# Tuning a helical minibinder against ribosomal protein uL23

The target is uL23, a protein of the large ribosomal subunit, from a Candidatus Woesearchaeota archaeon. Its binding site is a largely nonpolar surface built from helices, strands and loops, with charged residues around it. The binder has 94 residues in four helices. All structures and binding effects described here come from computation, not from experiment.

Target sequence: MNPYEILNFPKTTEKAIRIMDSENKLVFSVKRTAKKPEIKKAVETAFKVKVERVRTLITPQGEKKAYITLTKDTPAMDLASDLGIM

Starting binder: SEIEKLKKEIKKLTKELNKLIKKGASKKELKKVFKKYVKTLFKFFRAQGYPKQEAFLRIEILAMVLVVKAKMKEKQYEELFEIIRELKKKELNQ

This is the structural model for those sequences.
């Protein structure tokens, strides 16, 4: 599958960075029609991680945001290794 | 190989960035090295066959990890993400 049909871009706001550190979460802008199982699969495929939970909301501007909690086995802080840097 | 050369350069630039952050280097010096880091990451992901949008998505995630591990405050890192956005706009014509 092509996960980039589901994932638009990561949110890089101060809040998104903080919760990545404190809650092991990634925040993405995702396709408006994307369902939680599709988002989970897209993240797991793109980053070779395991997803514990996906939550979604639609902003007043009409953007669909996904809050993606990673399992402790694949923490967000280890993504440099998962992305092939190490 | 080219990919391994780029990987070594990325590791070198990461160490340099951490050193600059720790010593409180000027914003100008930090931005200069960070721009090279982003461009090198772009080459690295492009050499592996990732389309431009996917390469930038990965760069954005790596930059978030970098700023967290270096314990940067928002006032320190906000301009770094602006560098990524500007380079992304150039490469994607957006």
């Amino acid at each position: 599958m092509n996960p980039y049909e589901i994932l638009n871009f990561p949110k890089t706001t101060e809040k998104a960075i903080r919760i990545m550190d404190s809650e092991n979460k990634l925040v993405f802008s995702v396709k408006r029609t994307a369902k939680k199982p599709e988002i989970k699969k897209a993240v797991e495929t793109a980053f070779k991680v395991k997803v514990e939970r996906v939550r979604t909301l639609i902003t007043p501007q009409g953007e669909k945001k996904a809050y993606i909690t990673l399992t402790k086995d694949t923490p967000a802080m280890d993504l440099a290794s998962d992305l092939g840097i190490m | 190989s080219e990919i391994e050369k780029l990987k070594k350069e990325i590791k070198k630039l990461t160490k340099e960035l951490n050193k600059l952050i720790k010593k409180g280097a000027s914003k100008k010096e930090l931005k200069k090295v960070f721009k090279k880091y982003v461009k090198t990451l772009f080459k690295f992901f492009r050499a592996q066959g990732y389309p431009k949008q996917e390469a930038f998505l990965r760069i954005e995630i790596l930059a978030m990890v970098l700023v967290v591990k270096a314990k940067m405050k928002e006032k320190q890192y906000e301009e770094l993400f602006e560098i990524i956005r500007e380079l992304k706009k150039k490469e994607l014509n957006q």

Every mutation is in the binder, and each trial is compared with the running best, initially the starting design.

## Trial 1: E60D, K69A, F81I

The predicted effect of E60D, K69A and F81I is strongly negative. The binder's D60 still touches target P10, but A69 loses lysine's hydrogen bond to the target's M77 backbone, and I81 keeps target T12 while losing I17. All three side chains are smaller, and the lost reach may be the cost.

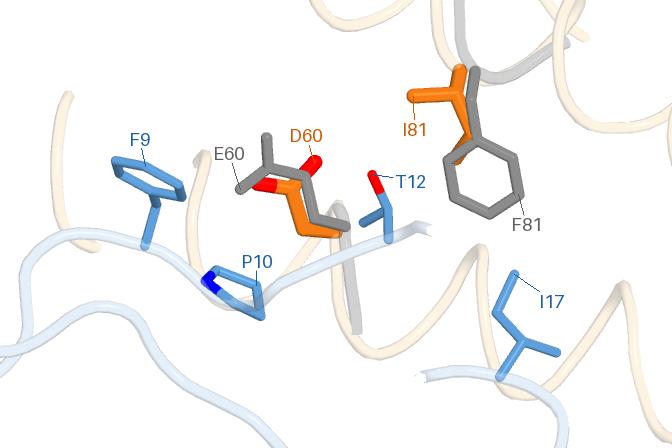
E60D and F81I near target P10, T12 and I17, with old side chains gray, new ones orange and target residues blue. Here and below, any dashes link polar atoms that lie close in one sampled model; only those that persist from model to model count as bonds in the text.

## Trial 2: L57F, V68L, K88I

With L57F, V68L and K88I, the design ranks far worse. The new phenylalanine adds target L7, N8 and F9, L68 trades target M20 for I17, and I88 makes no lasting contact. Meanwhile the binder's V65 and K69 lose interactions with target M77, so local gains may come at the expense of fit along helix 3.

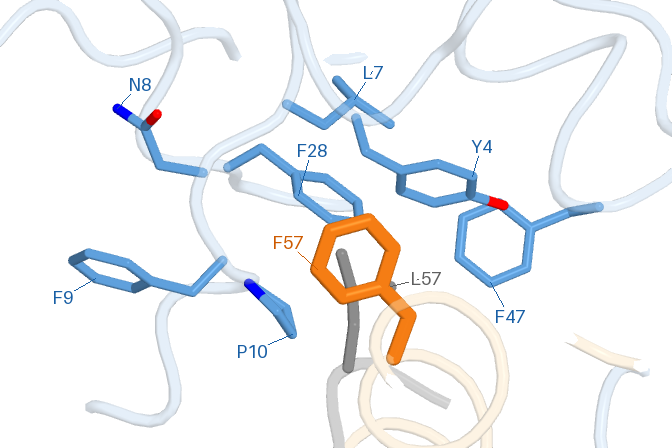
L57F beside target Y4, L7, N8, F9 and P10.

## Trial 3: T14E, V33I, E74R

T14E, V33I and E74R leave predicted affinity about where it was. Arginine 74 replaces a contact between two acids with a salt bridge to target E14, while the other two positions contribute little or no contact. An exposed ion pair competes with water, which may explain the lack of benefit.

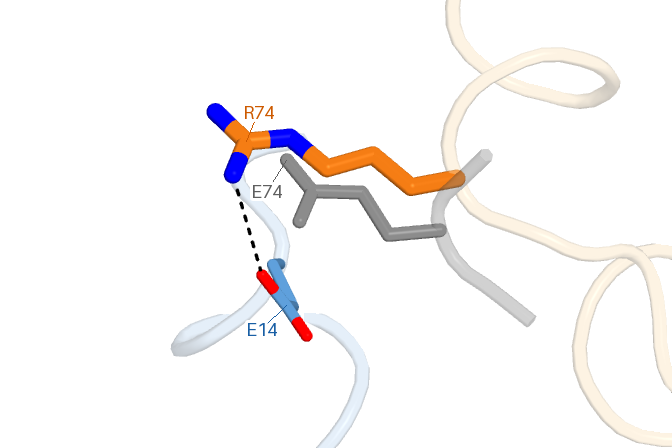
E74R and target E14.

## Trial 4: K7E, F44L, M64N

Together, K7E, F44L and M64N are expected to reduce affinity. The binder's E7 leaves target I85 and M86, and L44 only grazes I85. On helix 3, N64 hydrogen-bonds to the target's K11 backbone but gives up methionine's packing on T12 and A16. A polar amide probably suits this greasy patch poorly, though the mutations cannot be separated.

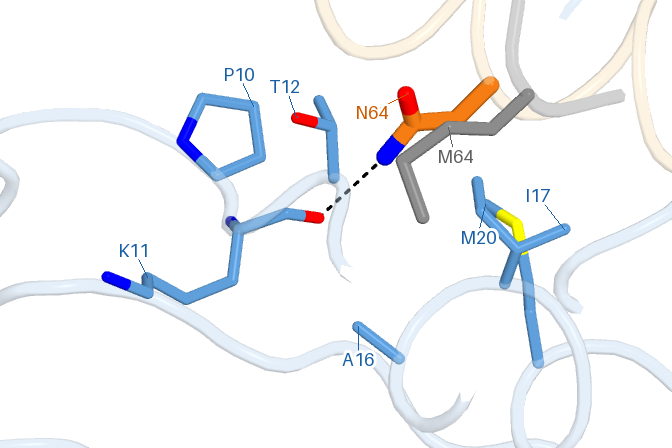
M64N among target K11, T12, A16, I17 and M20.

## Trial 5: F45I, I61W

The F45I and I61W variant is predicted to bind much worse. Isoleucine 45 settles against target L83. Tryptophan 61 reaches target L26, L70 and A76 but abandons P10 and L83, and the binder's K69 loses its hydrogen bond to target M77. The indole may be too large to sit here without shifting the helix.

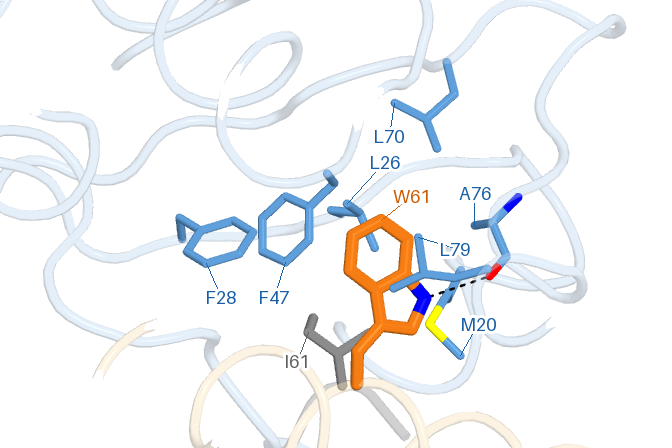
I61W with target L26, F47, L70, A76 and L79.

## Trial 6: E54V, V68I

E54V with V68I is expected to enhance affinity, and this design becomes the running best. Valine 54 packs on target P3 and A46, where glutamate lay against Y4. Isoleucine 68 keeps target M20, D21 and M77 and adds I17. Better nonpolar coverage at both ends of helix 3 plausibly outweighs the lost hydrogen bond from binder R58 to target Y4.

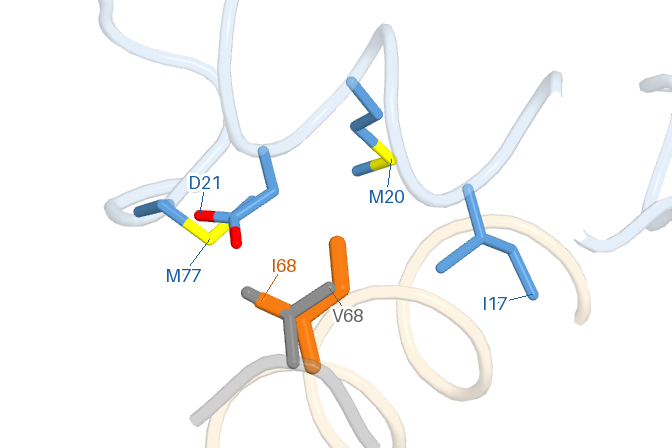
V68I against target I17, M20, D21 and M77.

## Trial 7: E60A, Y77L

This pair, E60A and Y77L, ranks worse. Alanine 60 touches target F9 as well as P10, and leucine 77 keeps tyrosine's contact with target I17. The binder's M64 loses target T12 and its L41 loses I85, but other contacts appear, so the contacts offer no clear explanation.

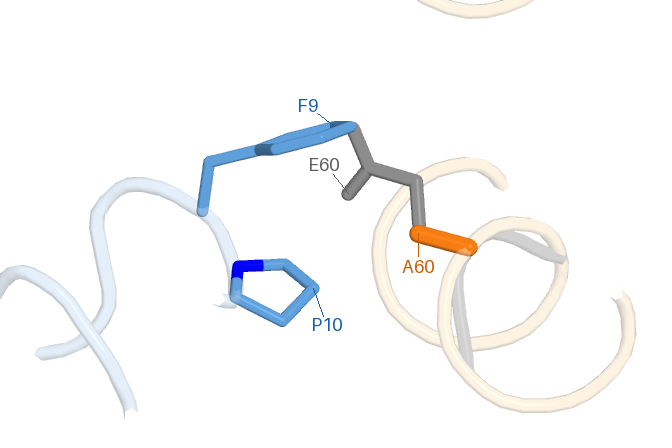
E60A beside target F9 and P10.

## Trial 8: Q53E, V54E, I68V

For Q53E, V54E and I68V, the predicted effect is negative. Position 53 lets go of target Y4, E54 returns to Y4 from P3 and A46, and V68 loses target I17. Two of these mutations undo trial 6, which supports the value of its nonpolar pair, although Q53E may share the blame.

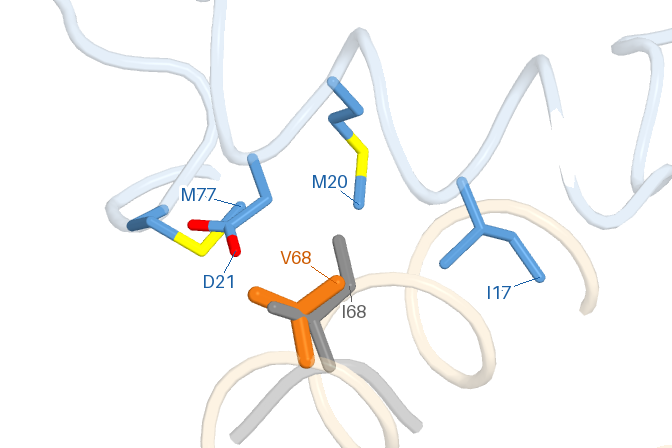
I68V with target I17, M20, D21 and M77.

## Trial 9: F45I, L62Y, Y77N

Combining F45I, L62Y and Y77N makes little difference to the ranking. Isoleucine 45 leaves target L83, Y62 keeps A80 and L83 but loses I85, and N77 hardly reaches target I17. These peripheral contacts seem dispensable. F45I is tolerated here, which points toward I61W as the trouble in trial 5.

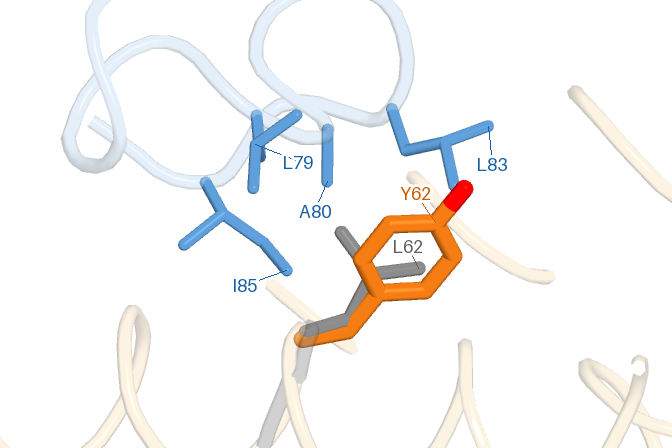
L62Y near target L79, A80, L83 and I85.

## Trial 10: F44S, L62Y

Predicted binding is essentially unchanged by F44S and L62Y. Serine 44 gives up phenylalanine's packing on target I85. This time Y62 hydrogen-bonds to target D82 and the L79 backbone, while the binder's K7 and I10 meet target L83. The new contacts may offset the old ones.

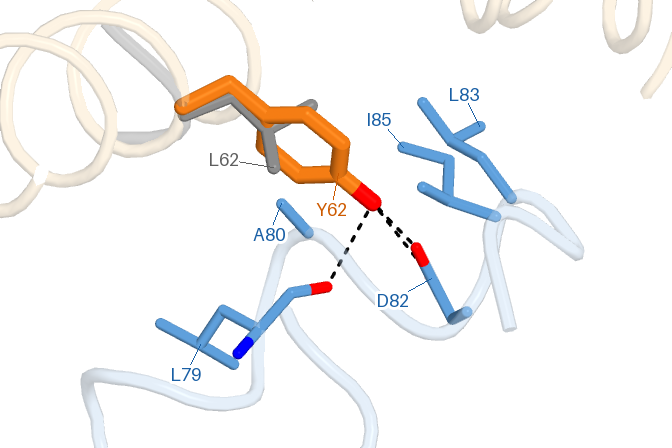
L62Y with target L79, A80, D82, L83 and I85.

## Trial 11: Q53I, V54I, K88L

Q53I, V54I and K88L give a design predicted to bind worse. The isoleucines keep their predecessors' partners, target Y4 for position 53 and P3 and A46 for 54, while L88 loses a faint contact with target N8 and F9. The binder's P51 also leaves target Y4, so two adjacent branched side chains may disturb the start of helix 3.

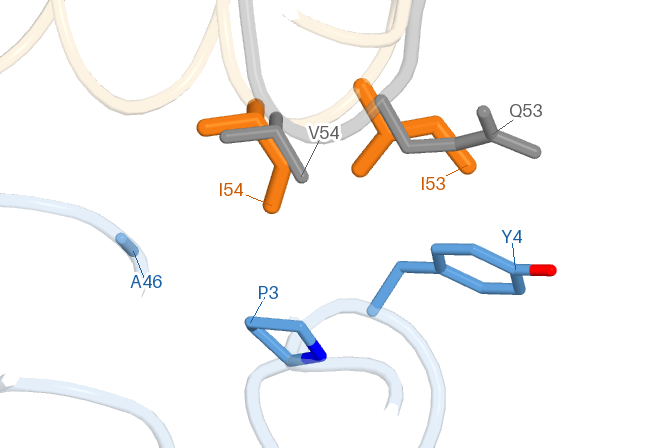
Q53I and V54I beside target P3, Y4 and A46.

## Trial 12: R58A, I68F

After R58A and I68F, the design ranks about level with the running best. Alanine 58 retains target F47 but loses L83 and the hydrogen bond to the A46 backbone. Phenylalanine 68 drops target M20, which binder V65 picks up. Neighbors apparently compensate, and the arginine does not look essential.

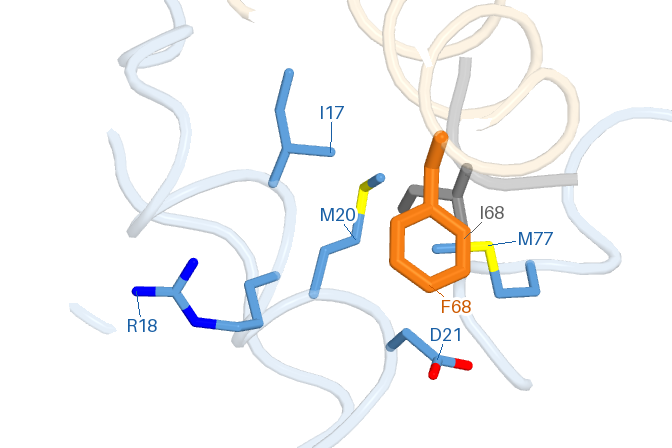
I68F among target I17, M20, D21 and M77.

## Trial 13: L57M, K88L

The predicted effect of L57M and K88L is neutral. Flexible M57 keeps target L7 and exchanges F47 for Y4 and P10, swapping one nonpolar surface for another. Leucine 88 again has no steady partner, and its tolerance here suggests it was not the main problem in trial 11.

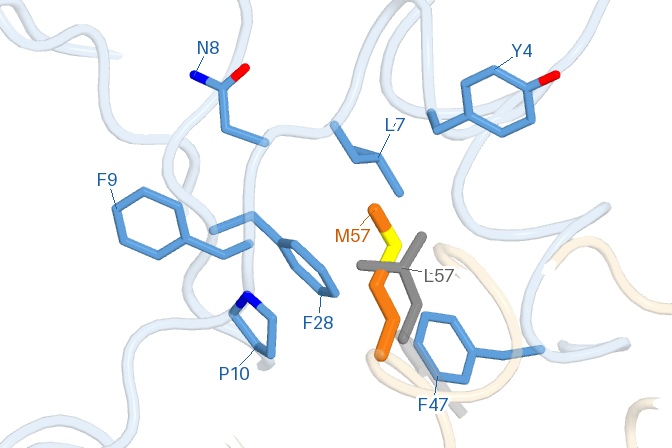
L57M near target Y4, L7, P10 and F47.

## Trial 14: I10T, V54I, Y77R

No real shift in affinity is expected from I10T, V54I and Y77R. Threonine 10 still meets target I85, I54 adds target Y4, and R77 keeps I17 while forming a salt bridge with target E14. Pairing with that acid again brings no evident gain. With V54I also tolerated, suspicion for trial 11 falls on Q53I or the combination.

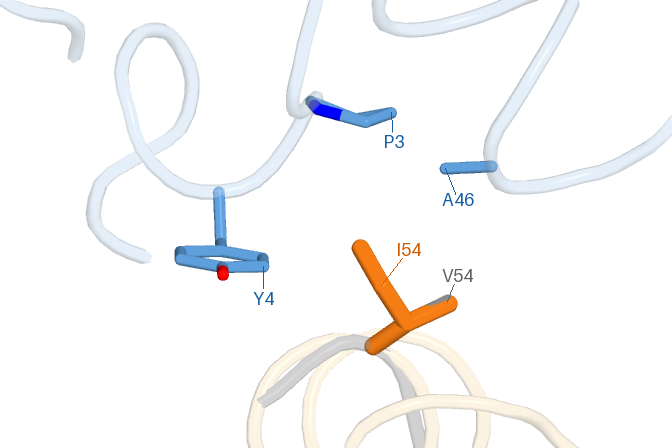
V54I against target P3, Y4 and A46.

## Trial 15: K11E, R85Y

The design carrying K11E and R85Y ranks much the same. Position 11 only brushes target I85 and M86 with either charge, and binder Y85 loses arginine's slight contact with target T12. Both positions probably have little to lose.

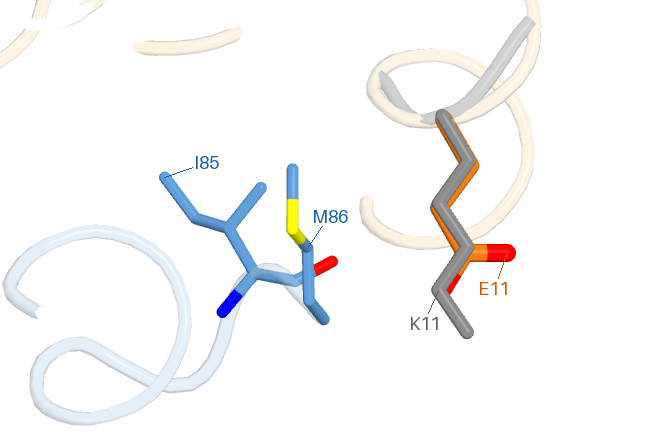
K11E near target I85 and M86.

## Trial 16: L57W, I68K

L57W and I68K are predicted to bind about as well as the running best. Tryptophan 57 spreads from target L7 and F47 onto P3, Y4, F9, P10 and F28, and hydrogen-bonds to the N8 backbone. Lysine 68 loses target M20 but forms a salt bridge with D21. The effects could cancel, but bulk at 57 alone seems unlikely to explain trial 2.

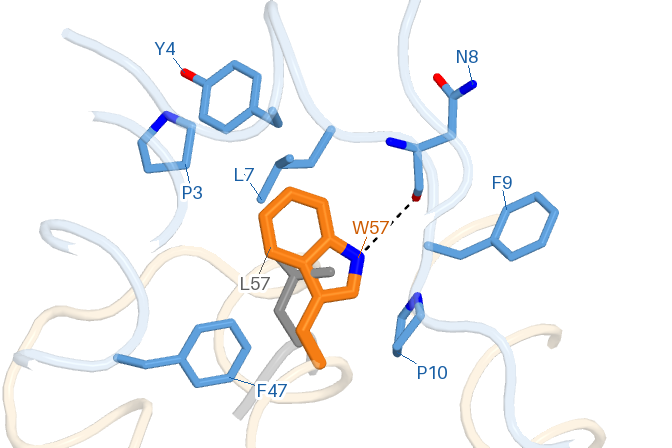
L57W across target P3, Y4, L7, N8, F9, P10 and F47.

## Trial 17: K11N, I61V, M64L

The predicted effect of K11N, I61V and M64L is positive, and all three pass into the new running best. Asparagine 11 turns a glancing contact into a hydrogen bond with the target's I85 backbone. Valine 61 exchanges target L26 for L79, and L64 adds target P10 while keeping T12, I17 and M20. The two aliphatic side chains may seat helix 3 more snugly, though no single mutation can take the credit.

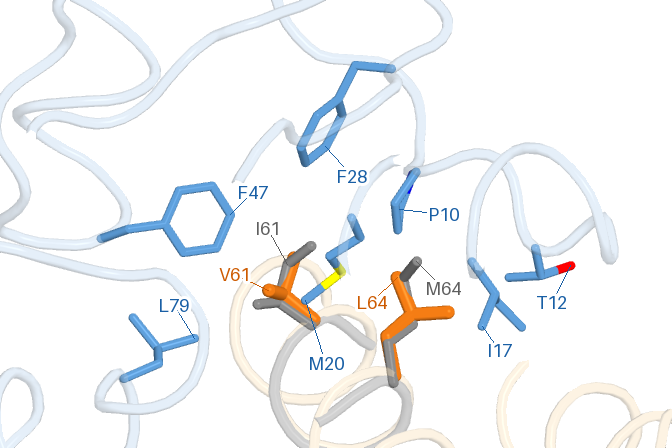
I61V and M64L against target P10, T12, I17, M20, F28, F47 and L79.

## Trial 18: F45L, Q53R, V61I

F45L, Q53R and V61I are expected to reduce affinity sharply. Leucine 45 nearly loses target L83, R53 goes from packing on target Y4 to hydrogen-bonding the Y4 and L7 backbone, and I61 keeps valine's partners. The binder's N11 and Y50 lose their hydrogen bonds to target I85 and K48. That suggests a shifted fit, but hardly accounts for so large a drop.

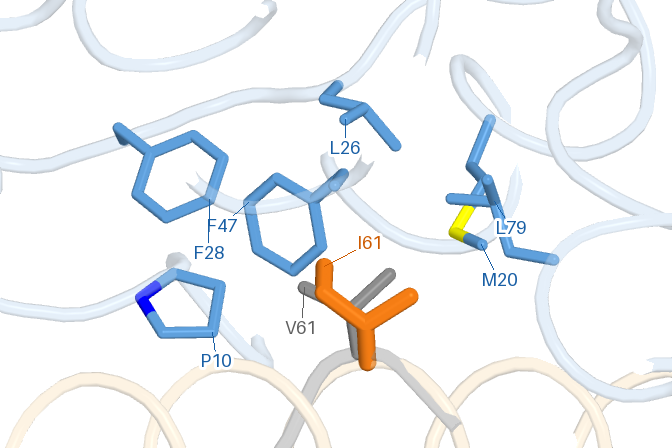
V61I among target P10, F28, F47 and L79.

## What the predictions favor for uL23

The overall best is the design from trial 17, carrying K11N, E54V, I61V, M64L and V68I. It ranks far better than the start, and its modelled interface is confident.

Final binder: SEIEKLKKEINKLTKELNKLIKKGASKKELKKVFKKYVKTLFKFFRAQGYPKQVAFLRIEVLALVLVIKAKMKEKQYEELFEIIRELKKKELNQ

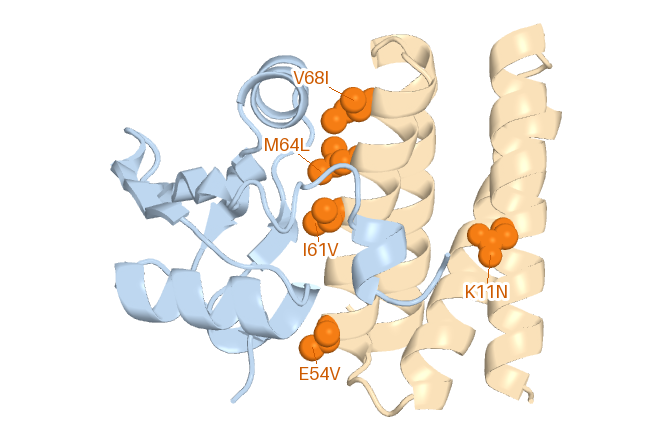
The final complex, with the target pale blue, the binder pale orange and side chains that differ from the start as orange spheres.

The predictions favor a nonpolar stripe along the binder's helix 3. At its center, V61 faces target P10, F28, F47 and L79, and L64 covers target P10, T12, I17 and M20. Both positions seem to want modest aliphatic side chains. At the ends, the favored pair is V54 near target Y4 and I68 across target I17, M20, D21 and M77. Binder positions 57 and 62 also pack on the target but can accept larger residues.

Around the stripe, the best design hydrogen-bonds to the target's backbone, through N11 to I85 and K69 to M77. Binder Q53, E60, K69 and F81 are worth keeping, since every variant altering them ranks worse, though always alongside other mutations.

With the same caveat, the predictions argue against tryptophan at binder position 61, asparagine at 64 and acids at 53 and 54. Salt bridges to target E14 or D21 bring no evident advantage, and extra contacts seem useful only when the rest of helix 3 stays well seated.